Target, guanyl-specific ribonuclease Th1: DTATCGKVFYSASAVSAASNAACNYVRAGSTAGGSTYPHVYNNYEGFRFKGLSKPFYEFPILSSGKTYTGGSPGADRVVINGQCSIAGIITHTGASGNAFVACGGT

Starting nanobody (VHH): QVQLVEYGGGSVQAGGYLRLSCVASGSTSRIDYMGWYRQAPGKERELVASIFRDGSTYYADSVKGRFTISRDNAKNTVYLQMNSLKPEDTAVYYCAANYEGPDARAYWGQGTQVTVSS

This is the structural model for those sequences.
Amino acid sequence: DTATCGKVFYSASAVSAASNAACNYVRAGSTAGGSTYPHVYNNYEGFRFKGLSKPFYEFPILSSGKTYTGGSPGADRVVINGQCSIAGIITHTGASGNAFVACGGT
Amino acid sequence: QVQLVEYGGGSVQAGGYLRLSCVASGSTSRIDYMGWYRQAPGKERELVASIFRDGSTYYADSVKGRFTISRDNAKNTVYLQMNSLKPEDTAVYYCAANYEGPDARAYWGQGTQVTVSS
């Protein structure tokens, strides 16, 4: 799977790396560095993650291509569920306030 | 520019209870997420419970049914009621807050020690 968030393109390997990192943290019950990521994503926006059950977790995916380990999260998130399936890629880019919109290709 | 201060830690015998509070001050209007985490010596910090702006909650399996998270938005305070405490609940408990956004930062309290003796 690939994603485009605003003008930022994410390769399948970037999405996979971010989702795998998120999965490792979720399974350990821990977070990256001094951040609260990953944490539960409540889906206030109402995205349809068909075939996937709650809970969902959000985790930063970085335009640099590096795996998030703390610090500024940027605008973009990978969303996984408790079984570590990728539910979607979402972004603050193009959304109002602290809301999300779906990235393209998701 | 959010400060978090935890209160209510202490020592208690197994089977007992404690209530932690976390008071947030500063630029708090943008906080979407608050949670309690804990870290025992030699272990990674782990999520205990979380509460969101709409009041929805989430609990780690190890505390479900024993701990309750709640919030008083007027006081910018989040509570953790800990019942039926066990020695394995011994840890430093941290309050955390985050607002959602591209420049979001996590804010952490300094922690409060909870010790449960058998």
């Amino acid at each position: 799977d690939t994603a485009t968030c605003g003008k930022v393109f994410y390769s399948a390997s970037a999405v996979s790396a971010a989702s795998n990192a998120a999965c490792n943290y979720v399974r350990a019950g821990s977070t990256a560095g001094g951040s609260t990521y990953p944490h539960v994503y409540n889906n206030y926006e109402g995205f349809r993650f068909k075939g996937l059950s709650k809970p969902f977790y959000e985790f930063p995916i970085l335009s640099s291509g590096k795996t998030y380990t703390g610090g500024s999260p940027g605008a973009d998130r990978v969303v996984i569920n408790g079984q570590c399936s990728i539910a979607g890629i979402i972004t603050h880019t193009g959304a109002s306030g602290n809301a999300f919109v779906a990235c393209g290709g998701t | 520019q959010v400060q978090l201060v935890e209160y209510g830690g202490g020592s208690v015998q197994a089977g007992g209870y404690l209530r932690l509070s976390c008071v947030a001050s500063g630029s708090t209007s943008r906080i979407d997420y608050m949670g309690w985490y804990r870290q025992a010596p030699g272990k990674e910090r782990e999520l205990v419970a979380s509460i969101f702006r709409d009041g929805s909650t989430y609990y780690a399996d190890s505390v479900k049914g024993r701990f309750t998270i709640s919030r008083d938005n007027a006081k910018n305070t989040v509570y953790l009621q800990m019942n039926s405490l066990k020695p394995e609940d011994t840890a430093v408990y941290y309050c955390a807050a985050n607002y959602e956004g591209p420049d979001a930062r996590a804010y952490w309290g300094q922690g409060t020690q909870v010790t449960v003796s058998s």

The site consisted mostly of target loops. In the starting design, the nanobody's CDR3 reached the target's Tyr37, Arg77, His92 and Phe100, while CDR2 lay against target Val40, Asn42, Tyr44 and Tyr57. CDR1 touched target Thr36 and His39, and the framework met the target loop running from Gly29 to Thr36.

All structures and binding changes here were computed from modelled interfaces, not measured. Numbering is sequential along each chain rather than by an antibody scheme. Every replacement was in the nanobody, and each mutant was built on and compared with the baseline, meaning the best design up to that point.

Between the starting design and its Glu100→Trp mutant, the better predicted binder was the starting design, by far. This CDR3 glutamate had formed a salt bridge with target Arg77 and hydrogen bonds with target Tyr37 and His92. The mutant could not be placed reliably, plausibly because a bulky, neutral indole could not satisfy that polar cluster.

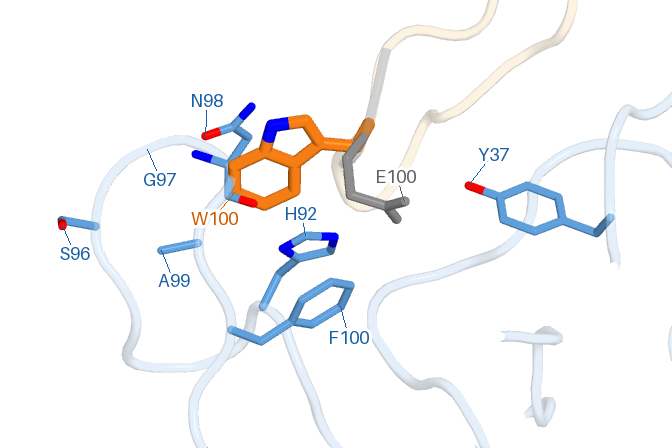
Glu100→Trp overlaid on the earlier pose, with the old side chain gray, the new one orange and target residues, including Tyr37, His92 and Phe100, blue. Each close-up shows one of several predicted models, with close polar atoms joined by dashes; the text goes by what most predictions agree on, which may be fewer bonds.

Asp32→Ser/Tyr33→Thr, in CDR1, made predicted binding much weaker. Asp32 had no consistent partner, whereas Tyr33 had rested against target Thr36 and His39. Losing the ring was the likelier reason that no clear binding mode remained, although neither replacement was tested alone.

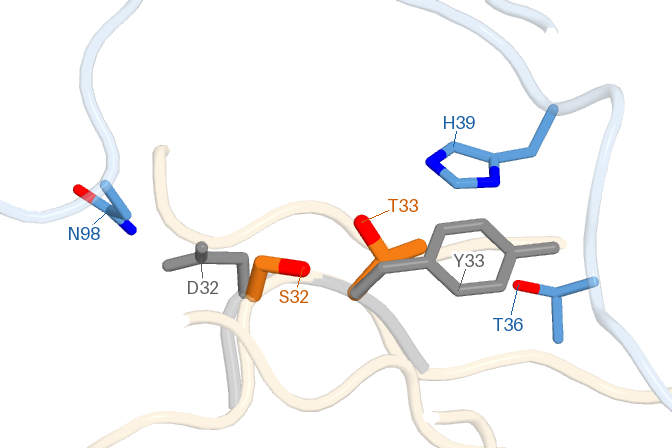
Asp32→Ser/Tyr33→Thr overlaid on the earlier pose, near target Thr36, His39 and Asn98.

For Pro102→Asn, the prediction was a large loss of binding. The CDR3 proline had nestled against target Ala75 and His92, its backbone hydrogen-bonded to target Ser72 and Gly74. The mutant's placement was uncertain, perhaps because asparagine offered neither the nonpolar ring nor its restraint on the loop.

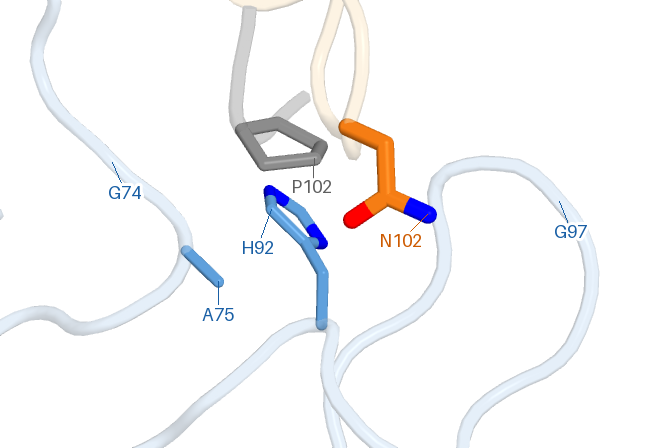
Pro102→Asn beside target Gly74, Ala75 and His92.

When Gly101→Arg was introduced, computed binding fell sharply. The glycine backbone had hydrogen-bonded to target Arg77 and His92. No dependable complex emerged with arginine, which probably lacked room and would also have brought positive charge near Arg77.

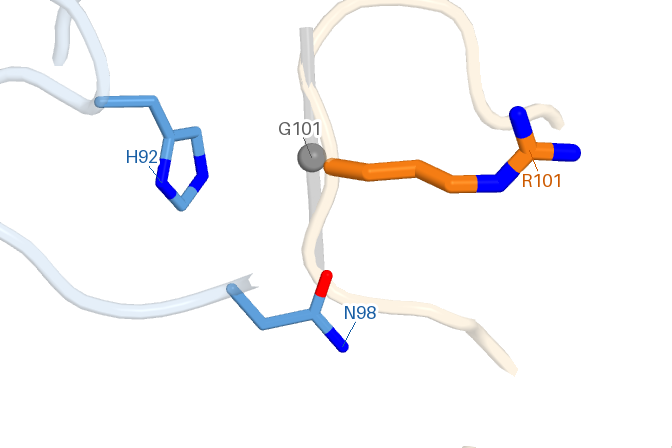
Gly101→Arg beside target His92 and Asn98.

The Tyr58→Trp mutant was expected to bind far less tightly than the baseline. This CDR2 tyrosine had lain against target Val40 and Pro55 and hydrogen-bonded to target Tyr57. Tryptophan, larger and lacking the hydroxyl, left the binding mode unresolved, suggesting that aromatic character alone was insufficient.

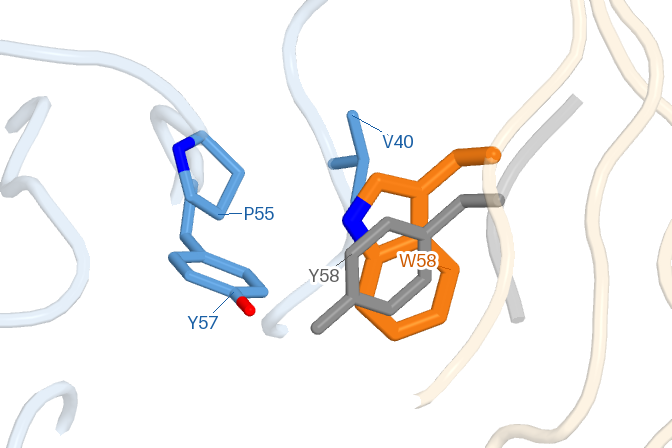
Tyr58→Trp beside target Val40, Pro55 and Tyr57.

With Ser56→Glu, the model showed tighter binding. Like the serine, the new CDR2 glutamate hydrogen-bonded to target Asn42, but it also packed against that residue and reached target Lys54 for a salt bridge. Its length and charge presumably outweighed the packing lost between nanobody Glu44 and target Ser30. This mutant became the baseline.

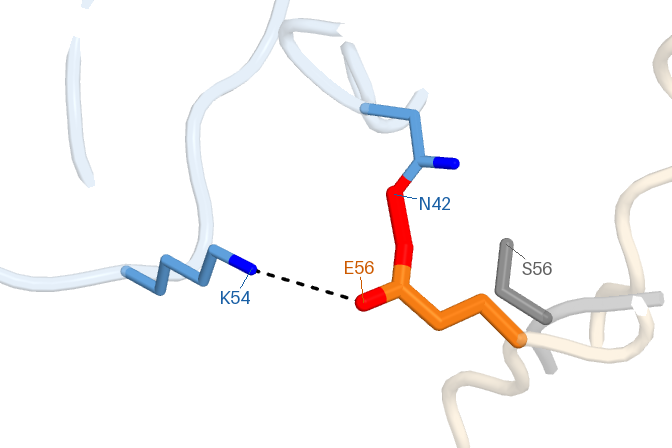
Ser56→Glu beside target Asn42 and Lys54.

Of the new baseline and its Tyr58→Leu mutant, the baseline was much the better predicted binder. The tyrosine had still covered target Val40 and Pro55, and leucine yielded no trustworthy complex. Together with the tryptophan result, this suggested a need for tyrosine's particular size and flat shape.

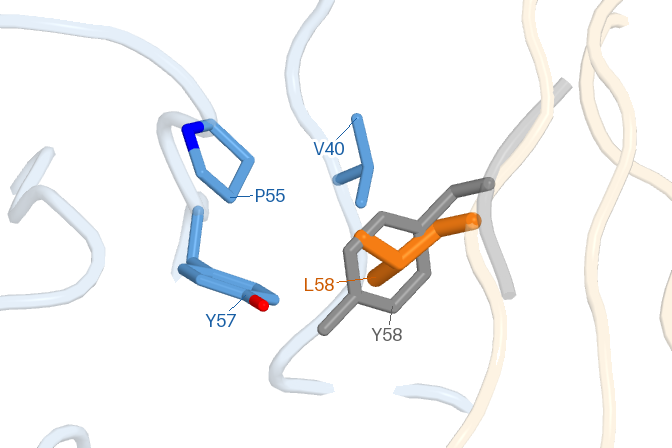
Tyr58→Leu beside target Val40, Pro55 and Tyr57.

Pro102→His made modelled binding far weaker. The proline had contacted target Ala75 and His92 and shared a backbone hydrogen bond with target Gly74, while the mutant could not be positioned with confidence. Histidine's ring does not close onto the backbone, so it probably could not hold the same turn.

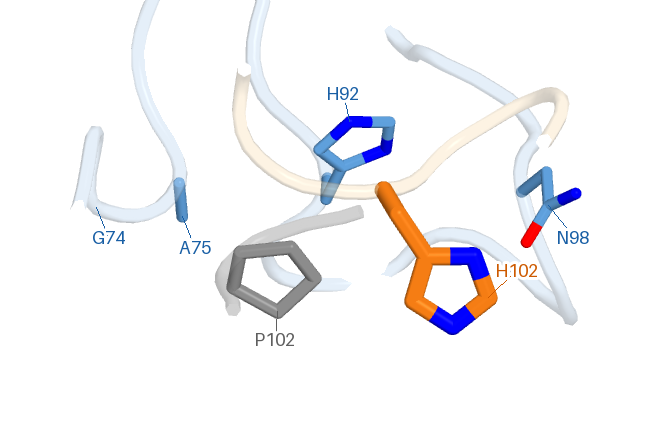
Pro102→His overlaid on the earlier pose, near target Gly74, Ala75 and His92.

For Phe52→Asn/Asn98→Ile, the computed verdict was greatly weakened binding. In CDR2, Phe52 had leaned on target Val40 and Asn42. In CDR3, the nanobody's Asn98 had hydrogen-bonded to target Thr36 and touched target His39. Removing either the aromatic surface or the polar amide could have left the complex so poorly defined.

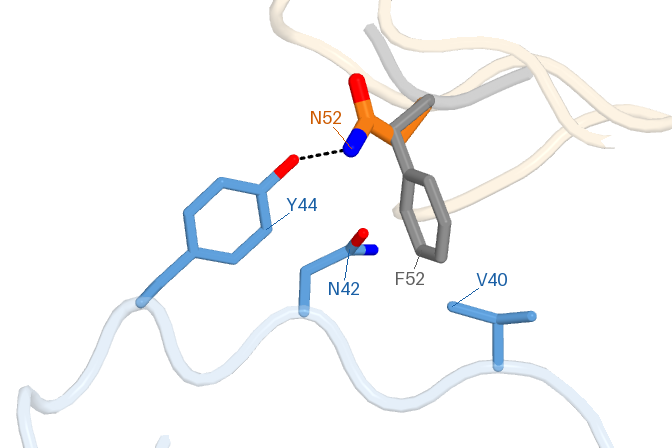
Phe52→Asn beside target Val40, Asn42 and Tyr44.

When Arg30→Leu/Gly101→Phe went into the baseline, predicted binding dropped steeply, and no reliable arrangement remained. Arg30 in CDR1 had only grazed the target's Asn98, while the Gly101 backbone had bonded to target Arg77. Crowding at position 101 would fit the earlier arginine result, though a contribution from position 30 could not be excluded.

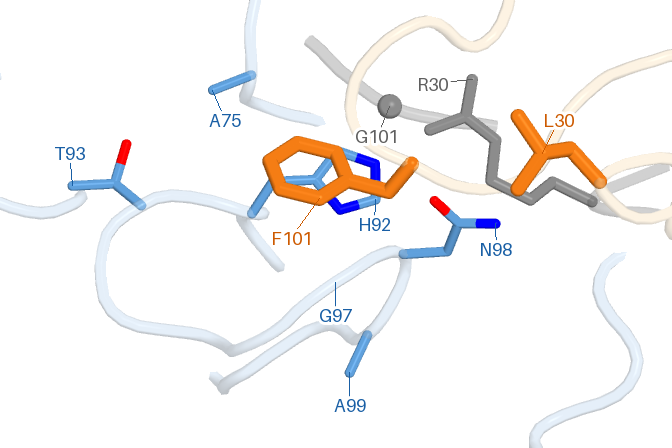
Arg30→Leu/Gly101→Phe overlaid on the earlier pose, near target Ala75, His92 and Asn98.

The Tyr58→Leu/Glu100→His mutant was expected to bind much less tightly. It gave up both the ring over target Val40 and Pro55 and the carboxylate paired with target Arg77, and its own contacts were uncertain. Since Tyr58→Leu had already been very costly alone, this said little about histidine.

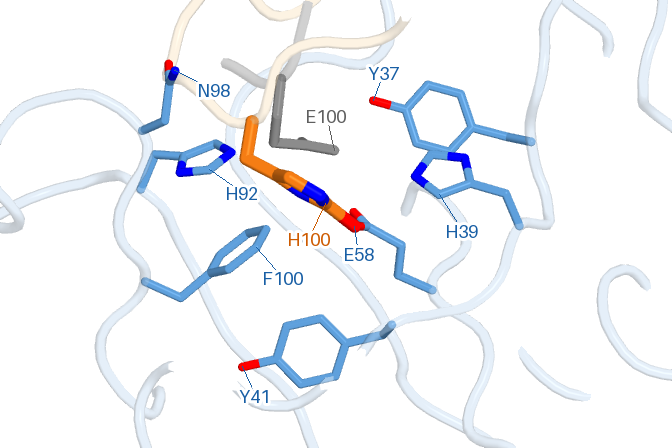
Glu100→His beside target Tyr37, Glu58, His92 and Phe100.

With Glu100→Gln, the model showed far looser binding and no settled orientation. Glutamine kept roughly the same size and could still hydrogen-bond, so the result pointed to the charge. Pairing with target Arg77 apparently mattered more than any repulsion from the target's nearby Glu58.

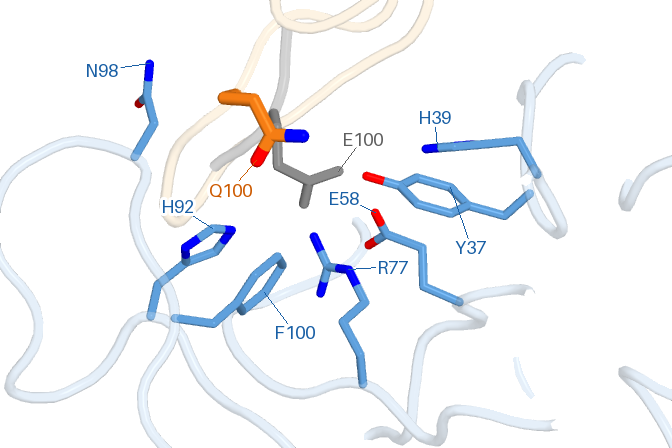
Glu100→Gln beside target Tyr37, Glu58, Arg77 and His92.

Between the baseline and the Asp54→Arg mutant, the better predicted binder was the mutant, by a wide margin. Both CDR2 side chains lay against target Tyr44, but the aspartate's hydrogen bond to target Asn42 disappeared, as did the salt bridge from nanobody Glu56 to target Lys54. The contacts therefore did not explain the gain. Arginine may have made a cation–π interaction with the tyrosine ring, or eased repulsion within an acidic CDR2. Arg54 joined Glu56 in the baseline.

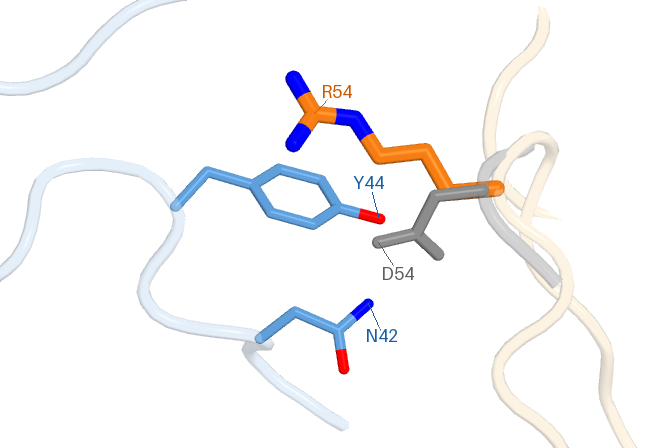
Asp54→Arg beside target Asn42 and Tyr44.

Arg54→Lys/Asn98→Tyr made predicted binding weaker. Lysine still touched target Tyr44. The new tyrosine kept the asparagine's hydrogen bond to target Tyr37 and packed against target Tyr37 and His39 instead of Thr36. The framework gained some packing, but CDR3 lost the hydrogen bonds from Glu100 to target Tyr37 and from Pro102 to target Gly74, plus Ala106's contact with target Ser35. The larger ring may have displaced the loop, though lysine's effect was not separated.

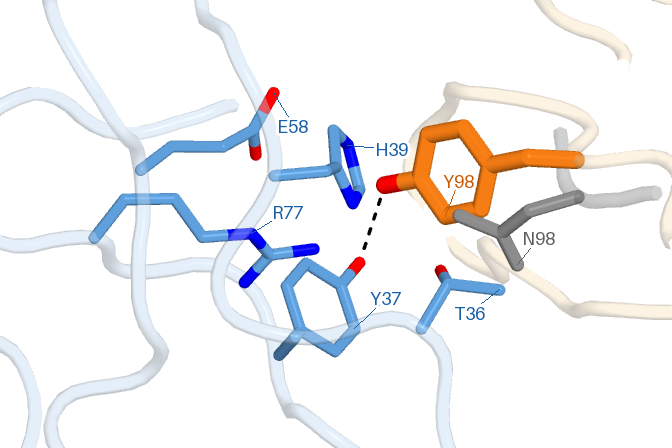
Asn98→Tyr beside target Thr36, Tyr37 and His39.

For Ala96→Phe, the prediction was much weaker binding. Alanine, at the base of CDR3, had only brushed target Thr36. Phenylalanine pressed against it, as did nanobody Trp108, but nanobody Tyr33 lost its contact there and Ala106 left target Ser35. Filling the apparent gap seemed to disturb the neighbors.

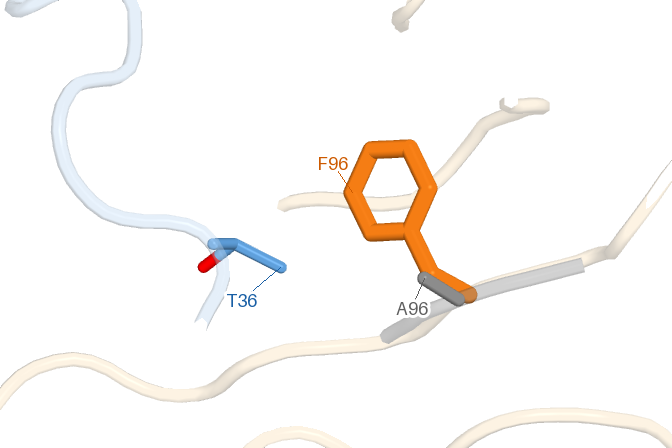
Ala96→Phe beside target Thr36.

When Glu56→Asp/Ala104→Gly was introduced, computed binding improved. The shorter acid still touched target Asn42 and hydrogen-bonded to target Tyr44, though it no longer packed against that ring. In CDR3, Ala104 had contacted target Tyr37 and Pro73, whereas glycine scarcely reached Pro73. Meanwhile, the nanobody's own Tyr37 met target Thr36, Glu100 met target Asn98, and Pro102 regained its backbone hydrogen bond to target Ser72. Smaller residues may have let the interface settle, but neither could be credited alone. Both were carried forward.

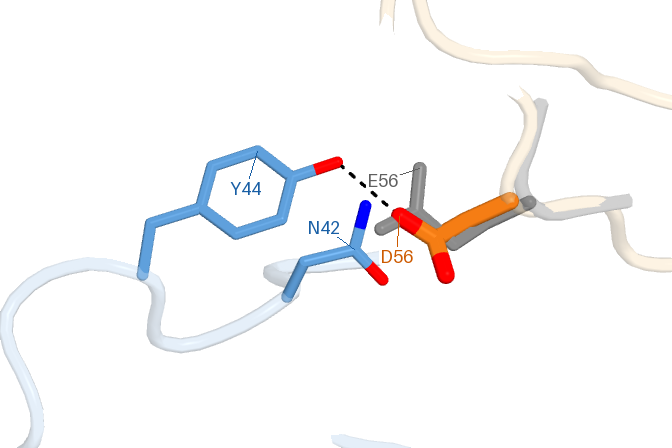
Glu56→Asp beside target Asn42 and Tyr44.

The Pro102→Tyr mutant was expected to bind far less tightly than this baseline. Tyrosine still lay against target Ala75 and His92, but the backbone hydrogen bonds to target Ser72 and Gly74 vanished. Packing of nanobody Asn98 against target Thr36 and of Trp108 against target Gly34 also went, suggesting a wider shift.

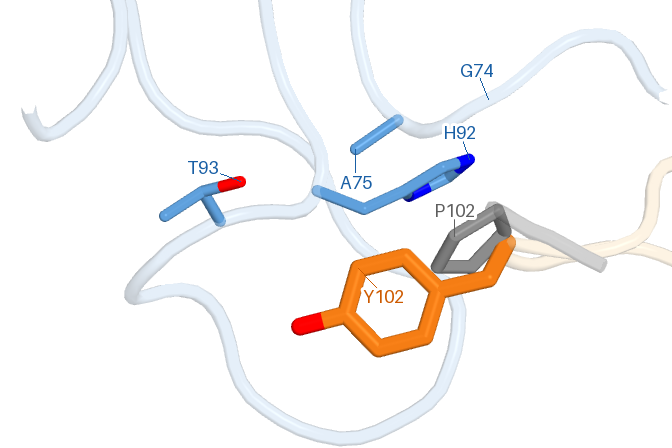
Pro102→Tyr beside target Gly74, Ala75 and His92.

With Pro102→Trp, the model showed much looser binding. Contact with target Ala75 and His92 again survived without the backbone hydrogen bonds. Glu100 also lost its bond to target Tyr37, and the framework's Tyr37 left target Thr36. As with the other replacements here, loop geometry was the likely casualty.

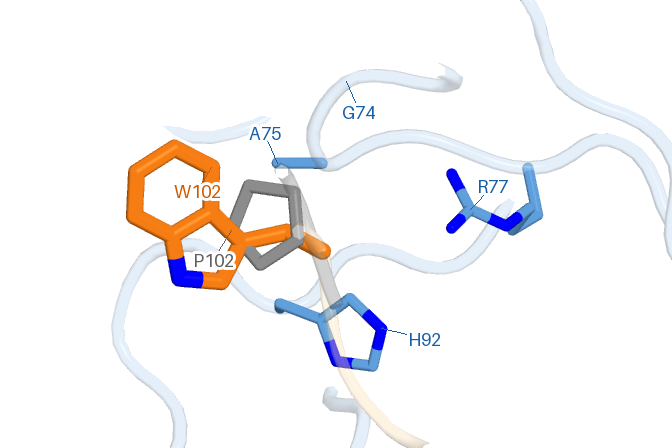
Pro102→Trp beside target Gly74, Ala75, Arg77 and His92.

The best design overall carried Asp54→Arg/Ser56→Asp/Ala104→Gly. It had a confidently modelled interface and was predicted to bind far better than the starting nanobody.

Final sequence: QVQLVEYGGGSVQAGGYLRLSCVASGSTSRIDYMGWYRQAPGKERELVASIFRRGDTYYADSVKGRFTISRDNAKNTVYLQMNSLKPEDTAVYYCAANYEGPDGRAYWGQGTQVTVSS

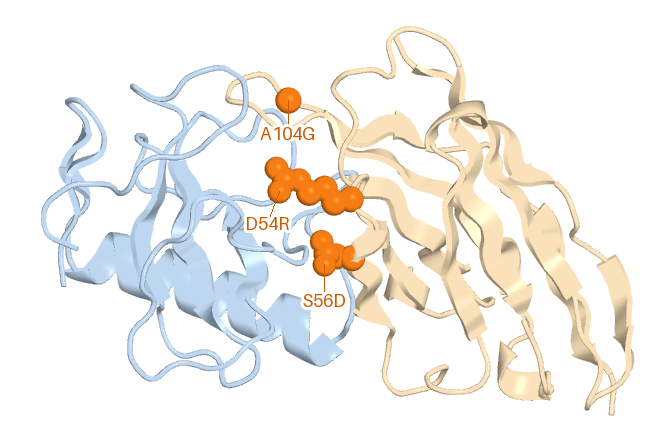
The final complex, with the target pale blue, the nanobody pale orange and the side chains that differ from the start as orange spheres.

Against this target, the predictions favored an intact CDR3 core: a negatively charged Glu100 facing target Arg77, Tyr37 and His92, a glycine at 101, and a proline at 102 presenting its backbone to target Ser72 and Gly74. Around that core they favored Tyr58 over target Val40. They also supported keeping aromatic Tyr33 and Phe52 and the nanobody's compact, polar Asn98, although that evidence came only from double mutants. Framework residues Tyr37, Glu44, Arg45, Leu47 and Trp108 held the target's Gly29 to Thr36 loop but were never varied.

The predicted gains lay in an arginine at 54 against target Tyr44, an acid at 56 beside target Asn42 and, in combination with Asp56, a glycine at 104. The predictions argued against neutralizing position 100, adding bulk at 96 or 101, replacing Pro102, or exchanging Tyr58 for leucine or tryptophan.